Mutating a minibinder against a DUF6036 domain-containing protein

The target is a DUF6036 domain-containing protein from Methylobacteriaceae, possibly one domain of it: MMRRSKIDHLLRAAASVTGHRTFVLVGSTVVLVRCRNIPADMLLTPEIDLYVPDIPDQEDISDRIAGSIGQGSRFHDQYGYYADGVSSGTSVMPRDWRLRATSYEGPGCPGVTAIVPEQNDVALAKLVAWREKDRDWLQSGLRAGLFSLTDMQSRLDRMPESAPAIDELRRRLSFLAATCGIDVDR

The starting binder has 63 residues: MTKLEYIKKLAKMSFEEALKYLKENTNATDEDLEIIKKMQEYDLEEMIEMTVVYLIEKGIIKQ

Co-folded model of the target and the binder:
Amino acid sequence: MMRRSKIDHLLRAAASVTGHRTFVLVGSTVVLVRCRNIPADMLLTPEIDLYVPDIPDQEDISDRIAGSIGQGSRFHDQYGYYADGVSSGTSVMPRDWRLRATSYEGPGCPGVTAIVPEQNDVALAKLVAWREKDRDWLQSGLRAGLFSLTDMQSRLDRMPESAPAIDELRRRLSFLAATCGIDVDR
Amino acid sequence: MTKLEYIKKLAKMSFEEALKYLKENTNATDEDLEIIKKMQEYDLEEMIEMTVVYLIEKGIIKQ
């Protein structure tokens, strides 16, 4: 089960491996930073997803993260959790997501900062990915009150061109509303 | 002392006792102790485990 202490450890390790001190944290573990009272089924992952923002060699740095502390690394074998080095394009979020992001520095990662998107922006990235596990995660978060369909709907017009068409994203939101028993006007 | 033996030892101490032990019996710096103090933000089991992980990574204690 993912926990803040494991996020902190992975951030410290990523800083040691890369020489960078600022990362963007994306993916399902964002809720551990942005939310409280998280359903346990949303945290059944050994993985965090990181990249270094605003650098020309992002792909090389992300490959170094994956090689040193990623899936199948000695770090993963020793601790049972790992970091995936992703690209800034891996999470398809509204273009203005940075305006809602916050800075995180945990007790286990002194001097290392994570930029953490607002949870509805991460939910929109999952809406785009739309795998069975992403739908399950979205439903759990909506039922627990972690995400707002109204806020997600309001951000659709700022999704990048790499996202599905807005009508498809609206259909996916309608599907979630129906399966979670949520009135979209609330 | 192994990682497991350190976890067991520190789990039997109060946090203040653990800091005193580390200061008196290891090469932990004041900076290391300040970082370990911040780990009180975790729950007890996490705090103990992550303290030992930090000490091993810094070479302050042996695996």
């Amino acid at each position: 089960m993912m926990r803040r202490s494991k996020i902190d450890h992975l951030l410290r390790a990523a800083a040691s491996v890369t020489g960078h001190r600022t990362f963007v944290l994306v993916g399902s573990t964002v809720v551990l930073v942005r939310c409280r009272n998280i359903p346990a089924d949303m945290l059944l992952t050994p993985e965090i997803d990181l990249y270094v923002p605003d650098i020309p060699d992002q792909e090389d740095i992300s490959d170094r993260i994956a090689g040193s502390i990623g899936q199948g690394s000695r770090f993963h074998d020793q601790y049972g959790y790992y970091a995936d080095g992703v690209s800034s394009g891996t999470s398809v979020m509204p273009r203005d997501w940075r305006l809602r992001a916050t800075s995180y520095e945990g007790p286990g990662c002194p001097g290392v900062t994570a930029i953490v998107p607002e949870q509805n922006d991460v939910a929109l990235a999952k809406l785009v990915a739309w795998r069975e596990k992403d739908r399950d995660w979205l439903q759990s978060g909506l039922r627990a009150g972690l995400f707002s369909l109204t806020d997600m709907q309001s951000r659709l017009d700022r999704m990048p061109e790499s996202a599905p068409a807005i009508d498809e994203l609206r259909r996916r939101l309608s599907f979630l509303a129906a399966t979670c028993g949520i009135d979209v006007d609330r | 002392m192994t990682k497991l033996e350190y976890i067991k030892k520190l789990a039997k101490m109060s946090f203040e006792e653990a800091l005193k032990y580390l200061k008196e019996n290891t090469n932990a710096t004041d900076e290391d102790l300040e970082i370990i103090k911040k780990m009180q933000e975790y729950d007890l089991e996490e705090m103990i485990e992550m303290t030992v992980v930090y000490l091993i990574e810094k070479g302050i204690i042996k695996q």

The site combines a polar stretch near the target's N-terminus (R3, S5, D8, H9, R12), a patch around target Y79, and a target loop carrying P107, G108 and P110. The binder lays helix 3 against that loop and helix 4 along the polar stretch, with Y42 and D43 in the turn between them.

All structures and binding effects here come from a model, so experiments might tell a different story. Each variant mutates the best binder so far, called the template, and is compared with it. Residues belong to the binder unless marked as the target's.

1. Problem: What does E41->R + Q63->M do? Solution: The variant is predicted to bind more weakly, so the starting design remains the template. In helix 3, R41 rests against target P107 as E41 does, and the terminal residue 63 only grazes target Q78 either way. These contacts do not explain the loss.

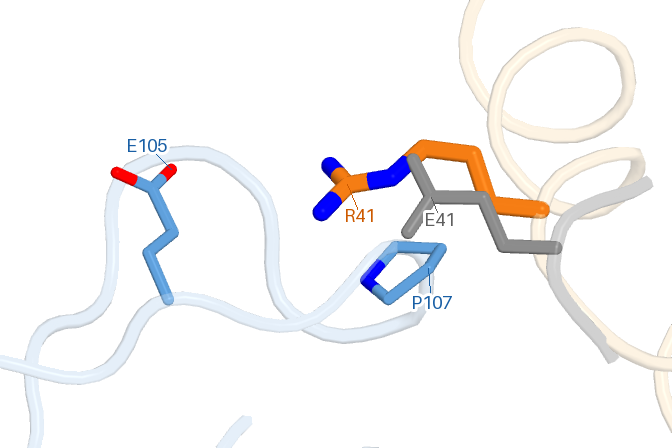
E41->R beside target E105 and P107, with the old side chain in gray, the new one in orange and target residues in blue. The close-ups each come from a single predicted structure, whose polar contacts are dashed; the description keeps to bonds found in a majority of the models.

2. Problem: How does Y42->T + D43->Q in the turn fare? Solution: Predicted binding is far weaker. In the template, Y42 lies against target S5, D8 and P107 and hydrogen bonds to target D8 and the G108 backbone, while D43 forms a salt bridge with target R3. The variant cannot be placed reliably. Threonine is probably too short to span the site, and glutamine lacks the charge.

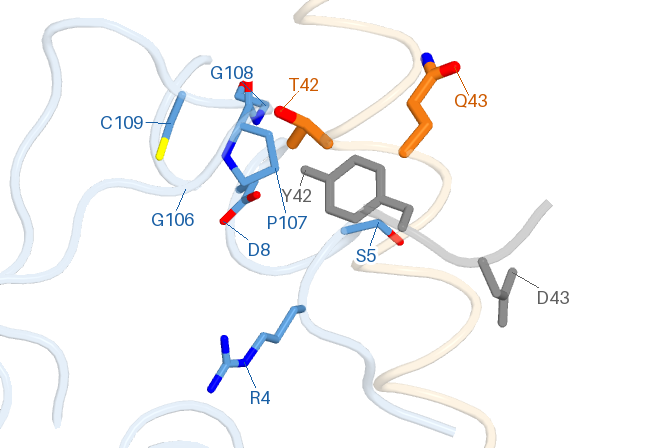
Y42->T + D43->Q overlaid on the template's pose, near target S5, D8, P107 and G108.

3. Problem: What follows from K38->N + V53->D? Solution: This pair is predicted to bind more weakly. N38 keeps the lysine's contact with target P107. In helix 4, V53 touches target H9 and Y79, but D53 retains only the tyrosine, and the bridge from D43 to target R3 also disappears. A carboxylate may be poorly suited to sitting against these rings, where it must shed water.

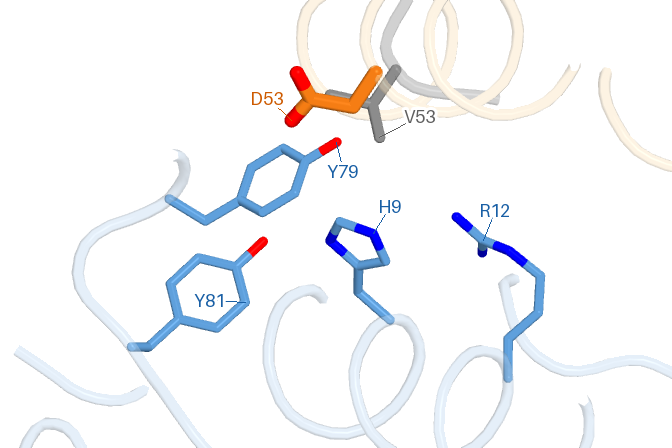
V53->D among target H9, R12, Y79 and Y81.

4. Problem: How does helix 4 respond to M50->Y + E57->I? Solution: The binder is expected to bind much more weakly. M50 normally touches target S5, while E57 hydrogen bonds to target H9 and pairs with the charge of target R12. Isoleucine can make neither polar interaction, and tyrosine adds bulk. Either could be responsible, and there is no dependable structure to consult.

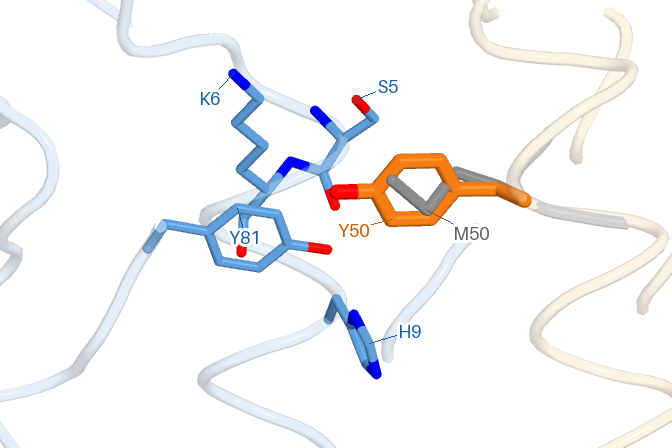
M50->Y overlaid on the template's pose, near target S5, K6, H9 and Y81.

5. Problem: What about Y54->E + E57->H? Solution: Modelled binding drops sharply, and the binder's position becomes uncertain. Y54 only brushes target R12, whereas E57 forms a salt bridge with it. The mutations effectively move the acid one helical turn back, and the result suggests that it cannot stand in for E57 from there, although losing the tyrosine may also matter.

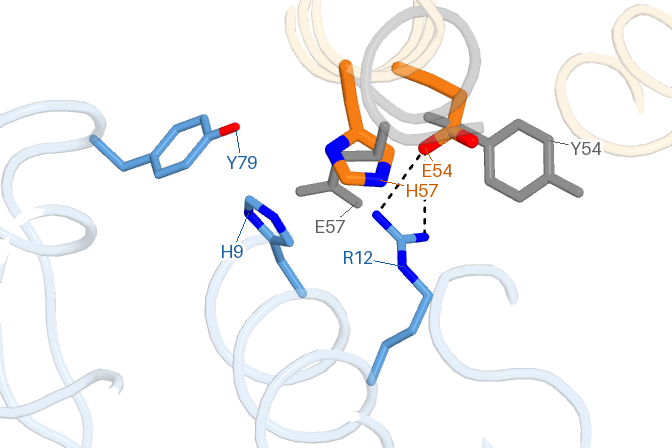
Y54->E + E57->H facing target H9, R12 and Y79.

6. Problem: What is the effect of M39->V + E57->K? Solution: The variant is predicted to bind far more weakly. M39 in helix 3 has only glancing contact with target P107 and G108. The likelier cause is lysine, which would put a positive charge opposite target R12 in place of a salt bridge. That is an inference, since no convincing complex emerges.

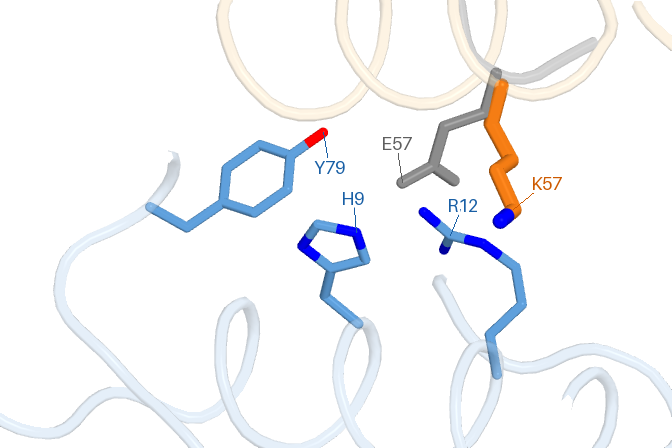
E57->K overlaid on the template's pose, near target H9, R12 and Y79.

7. Problem: Where does E41->F + E46->S lead? Solution: It leads to much weaker predicted binding, with no settled arrangement on the target. E46 in helix 4 makes a salt bridge with target R3 and a hydrogen bond to target S5. Serine is neutral and probably too short to replace it. Phenylalanine could in principle suit target P107, which E41 touches, but its own effect is hidden here.

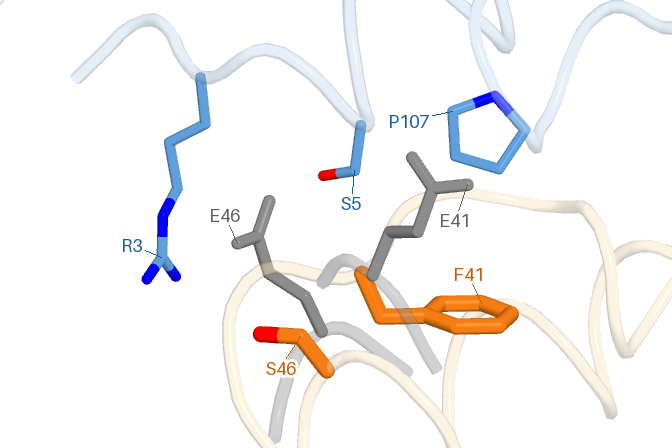
E41->F + E46->S overlaid on the template's pose, near target R3, S5 and P107.

8. Problem: How does I35->M + E57->Q compare with the template? Solution: It is predicted to bind much more weakly, and its contacts cannot be trusted. Glutamine keeps glutamate's shape and can still hydrogen bond, so the result hints that target R12 needs a charged partner. However, I35 in helix 3 rests on target P110, and a flexible methionine may fit there less well.

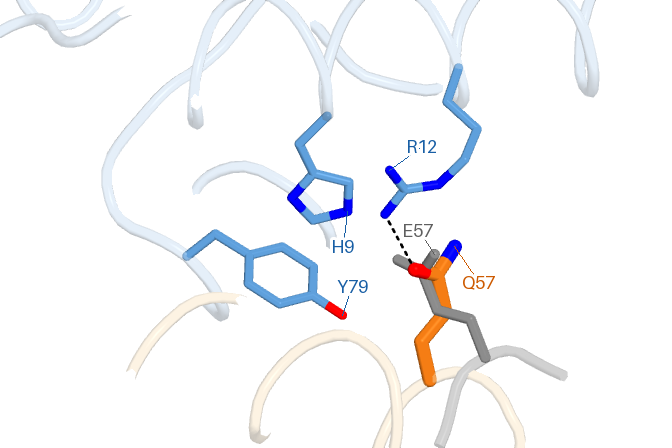
E57->Q beside target H9, R12 and Y79.

9. Problem: What happens with M50->D + V53->F? Solution: Computed binding is far weaker. One mutation puts a charge where methionine meets target S5, and the other puts a large ring where valine meets target H9 and Y79. Charge burial and crowding are both plausible causes, though the modelled complex is too uncertain to show either.

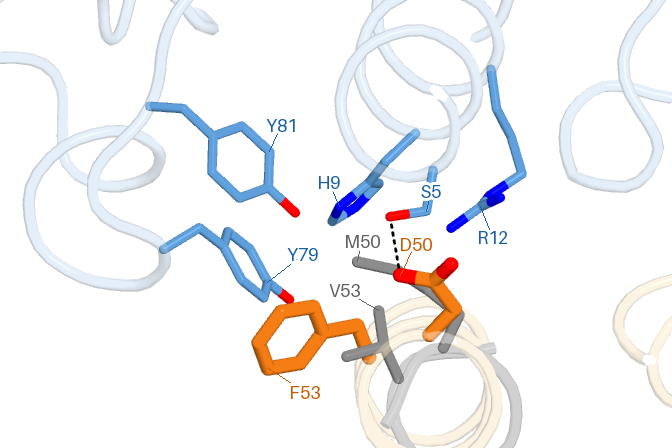
M50->D + V53->F with target S5, H9, R12, Y79 and Y81.

10. Problem: What does E41->Q + Y42->F change? Solution: The binder is predicted to bind far more weakly, with no clear docking position. Both mutations are chemically mild, but phenylalanine lacks the hydroxyl that lets a tyrosine side chain hydrogen bond. Losing Y42's links to target D8 and G108 is a likely explanation, although neutralizing E41 beside target P107 may contribute.

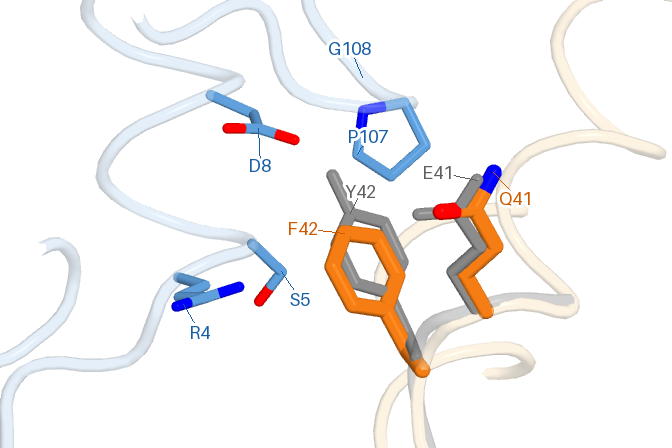
E41->Q + Y42->F with target R4, S5, D8, P107 and G108.

11. Problem: How does D43->M + E46->R turn out? Solution: Much weaker binding is predicted. Both original acids form salt bridges with target R3. The variant removes them and offers that arginine another positive charge, so repulsion may add to the lost attraction. Where the new side chains would sit is unresolved.

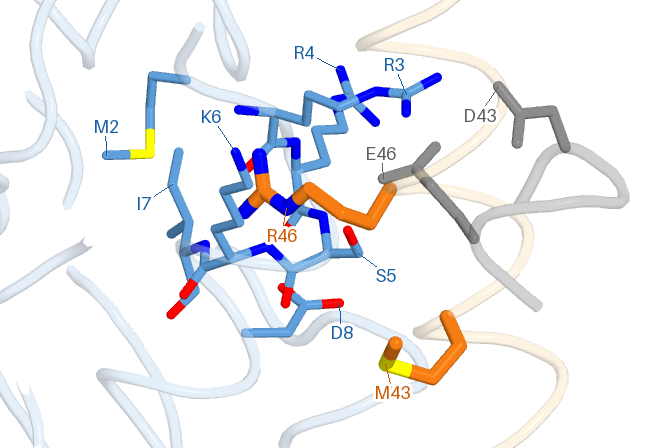
D43->M + E46->R overlaid on the template's pose, along target M2 through D8.

12. Problem: What comes of E41->F + Y42->Q? Solution: Predicted binding falls steeply, leaving no reliable pose. Glutamine can hydrogen bond, but lacks the broad ring that Y42 sets against target S5, D8 and P107. A ring next door at position 41 apparently does not compensate. Together with variant 10, this suggests that the site favors both the ring and the hydroxyl of tyrosine.

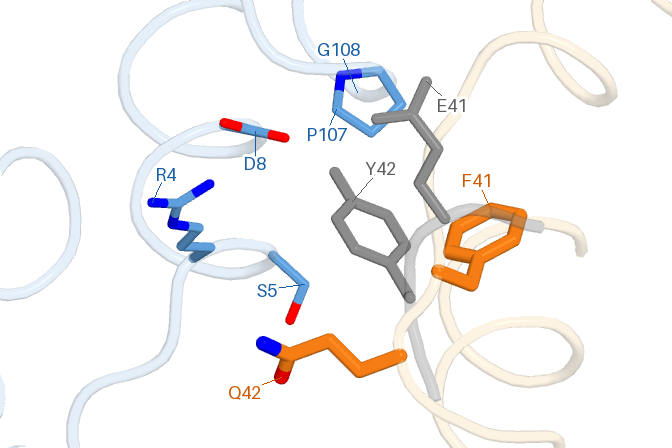
E41->F + Y42->Q overlaid on the template's pose, near target S5, D8, P107 and G108.

13. Problem: How does the binder take D43->R + M50->L? Solution: It is expected to bind far more weakly, and its placement is doubtful. Arginine replaces an acid paired with target R3 and may repel that residue. Leucine stays hydrophobic near target S5, but its branched shape could fit differently from methionine. The two effects cannot be separated.

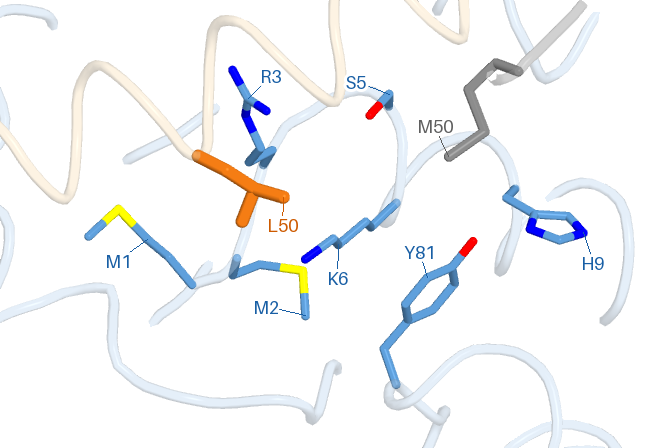
M50->L overlaid on the template's pose, near target R3, S5, K6, H9 and Y81.

14. Problem: What results from E41->K + E46->L? Solution: The model predicts much weaker binding and finds no trustworthy fit. Leucine could fill some of E46's space, but supplies neither the salt bridge to target R3 nor a side-chain hydrogen bond to target S5. Lysine also reverses the charge beside target P107, as arginine does in variant 1.

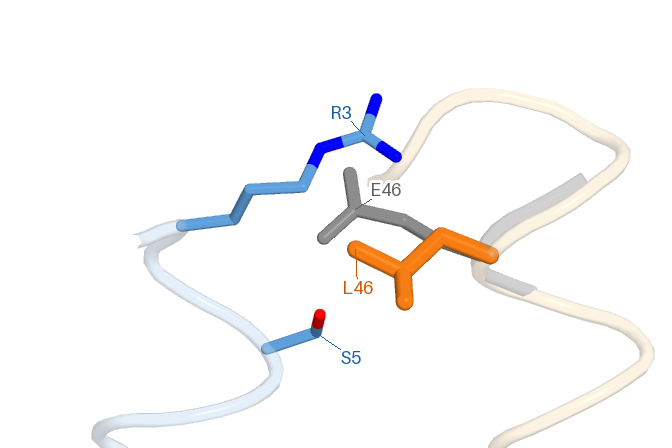
E46->L overlaid on the template's pose, near target R3 and S5.

15. Problem: What does K38->E + V53->M bring? Solution: This variant is predicted to bind far more weakly. It reverses a charge next to target P107 and lengthens the side chain facing target H9 and Y79, with no well-defined complex resulting. Aspartate, phenylalanine and methionine at position 53 all appear in losing pairs, which suggests that compact, nonpolar valine suits the spot.

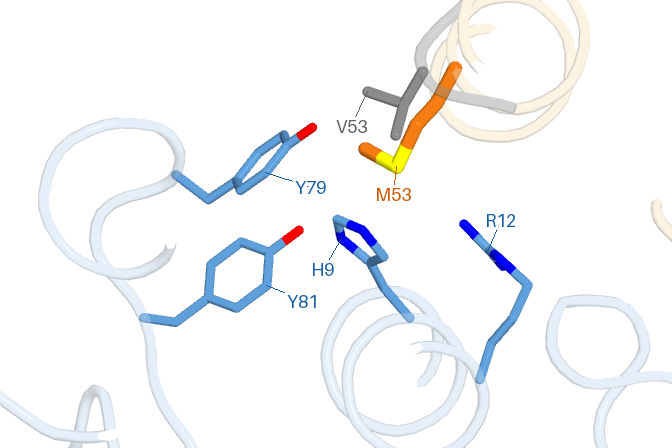
V53->M among target H9, R12, Y79 and Y81.

16. Problem: How does K9->E + M50->A fare? Solution: The variant is predicted to bind more tightly and becomes the template. Position 9 in helix 1 has no lasting target contact before or after, and A50 hardly reaches target S5. Elsewhere, Y42 gains contact with target R4 and E46 gains a hydrogen bond to that residue's backbone, while D43 loses its bridge to target R3. The smaller alanine may let the binder settle closer. E9 might also help by complementing the site's positive charge from a distance, so neither mutation gets sole credit.

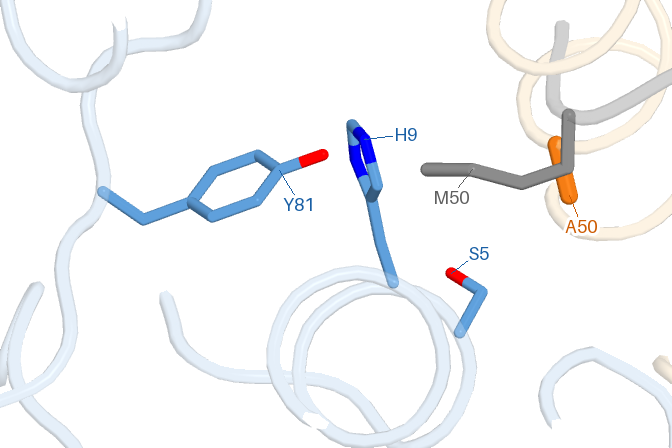
M50->A beside target S5, H9 and Y81.

17. Problem: What does E57->T + Q63->E do to this template? Solution: Predicted binding weakens, and the pair is dropped. T57 hydrogen bonds to target Y79 but gives up E57's links to target H9 and R12, which seems a poor trade. Q63 hydrogen bonds to target Q78 in this template, and E63 loses that contact too.

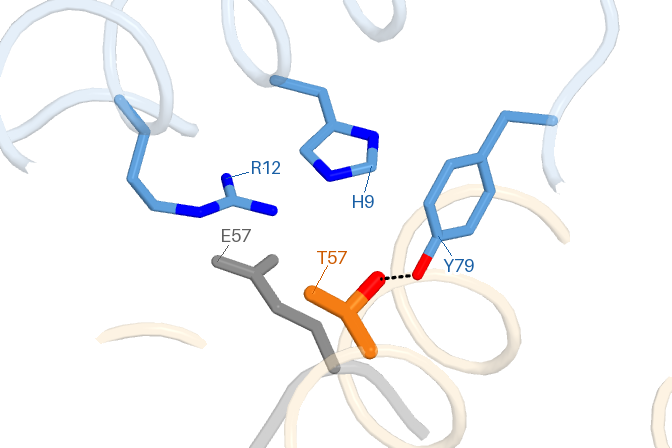
E57->T beside target H9, R12 and Y79.

18. Problem: What happens with L44->P + Q63->E? Solution: The binder is predicted to bind more tightly, and both mutations are kept. The contacts do not explain why: neither residue at position 44 engages the target steadily, and E63 again loses the hydrogen bond to target Q78. Proline often suits the first turn of a helix and may steady the start of helix 4. Since Q63->E appears here too, E57->T looks the likelier cause of the loss in variant 17.

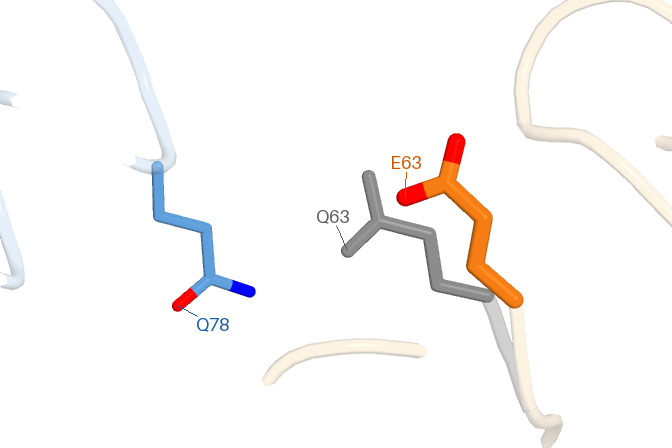
Q63->E near target Q78.

The best design is variant 18, carrying K9->E + L44->P + M50->A + Q63->E: MTKLEYIKELAKMSFEEALKYLKENTNATDEDLEIIKKMQEYDPEEMIEATVVYLIEKGIIKE

It is predicted to bind far more tightly than the starting design, and its interface is modelled with confidence.

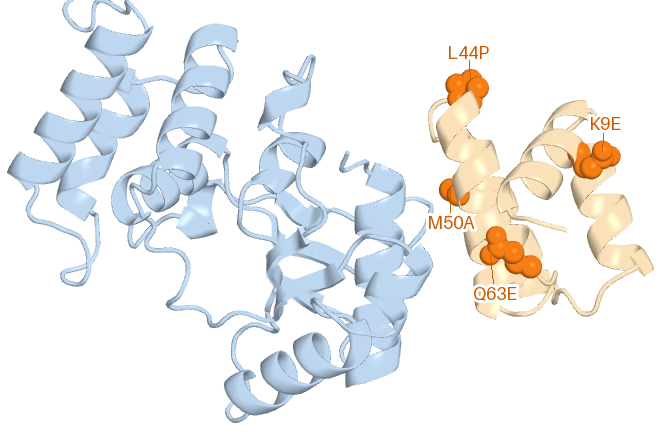
The whole final complex, with the target in pale blue, the binder in pale orange and the side chains that differ from the start as orange spheres.

So what does this target want? The predictions favor a tyrosine at position 42, reaching between the target's N-terminal helix and proline loop to hydrogen bond with target D8 and G108. They favor two glutamates on helix 4: E46 for target R3, S5 and the nearby backbone, and E57 for target H9 and R12. Between them, a compact nonpolar V53 meets target H9 and Y79. On helix 3, I35 covers target P110, while K38 and E41 lean on target P107.

Because the mutations come in pairs, these preferences are inferred from patterns. The predicted gains leave those contact residues in place and combine a small side chain at 50, a proline at 44 and extra acids outside the interface. The predictions argue against replacing Y42, removing the charge at 46 or 57, putting bulk or charge at 53, and facing target R3 or R12 with a positive side chain.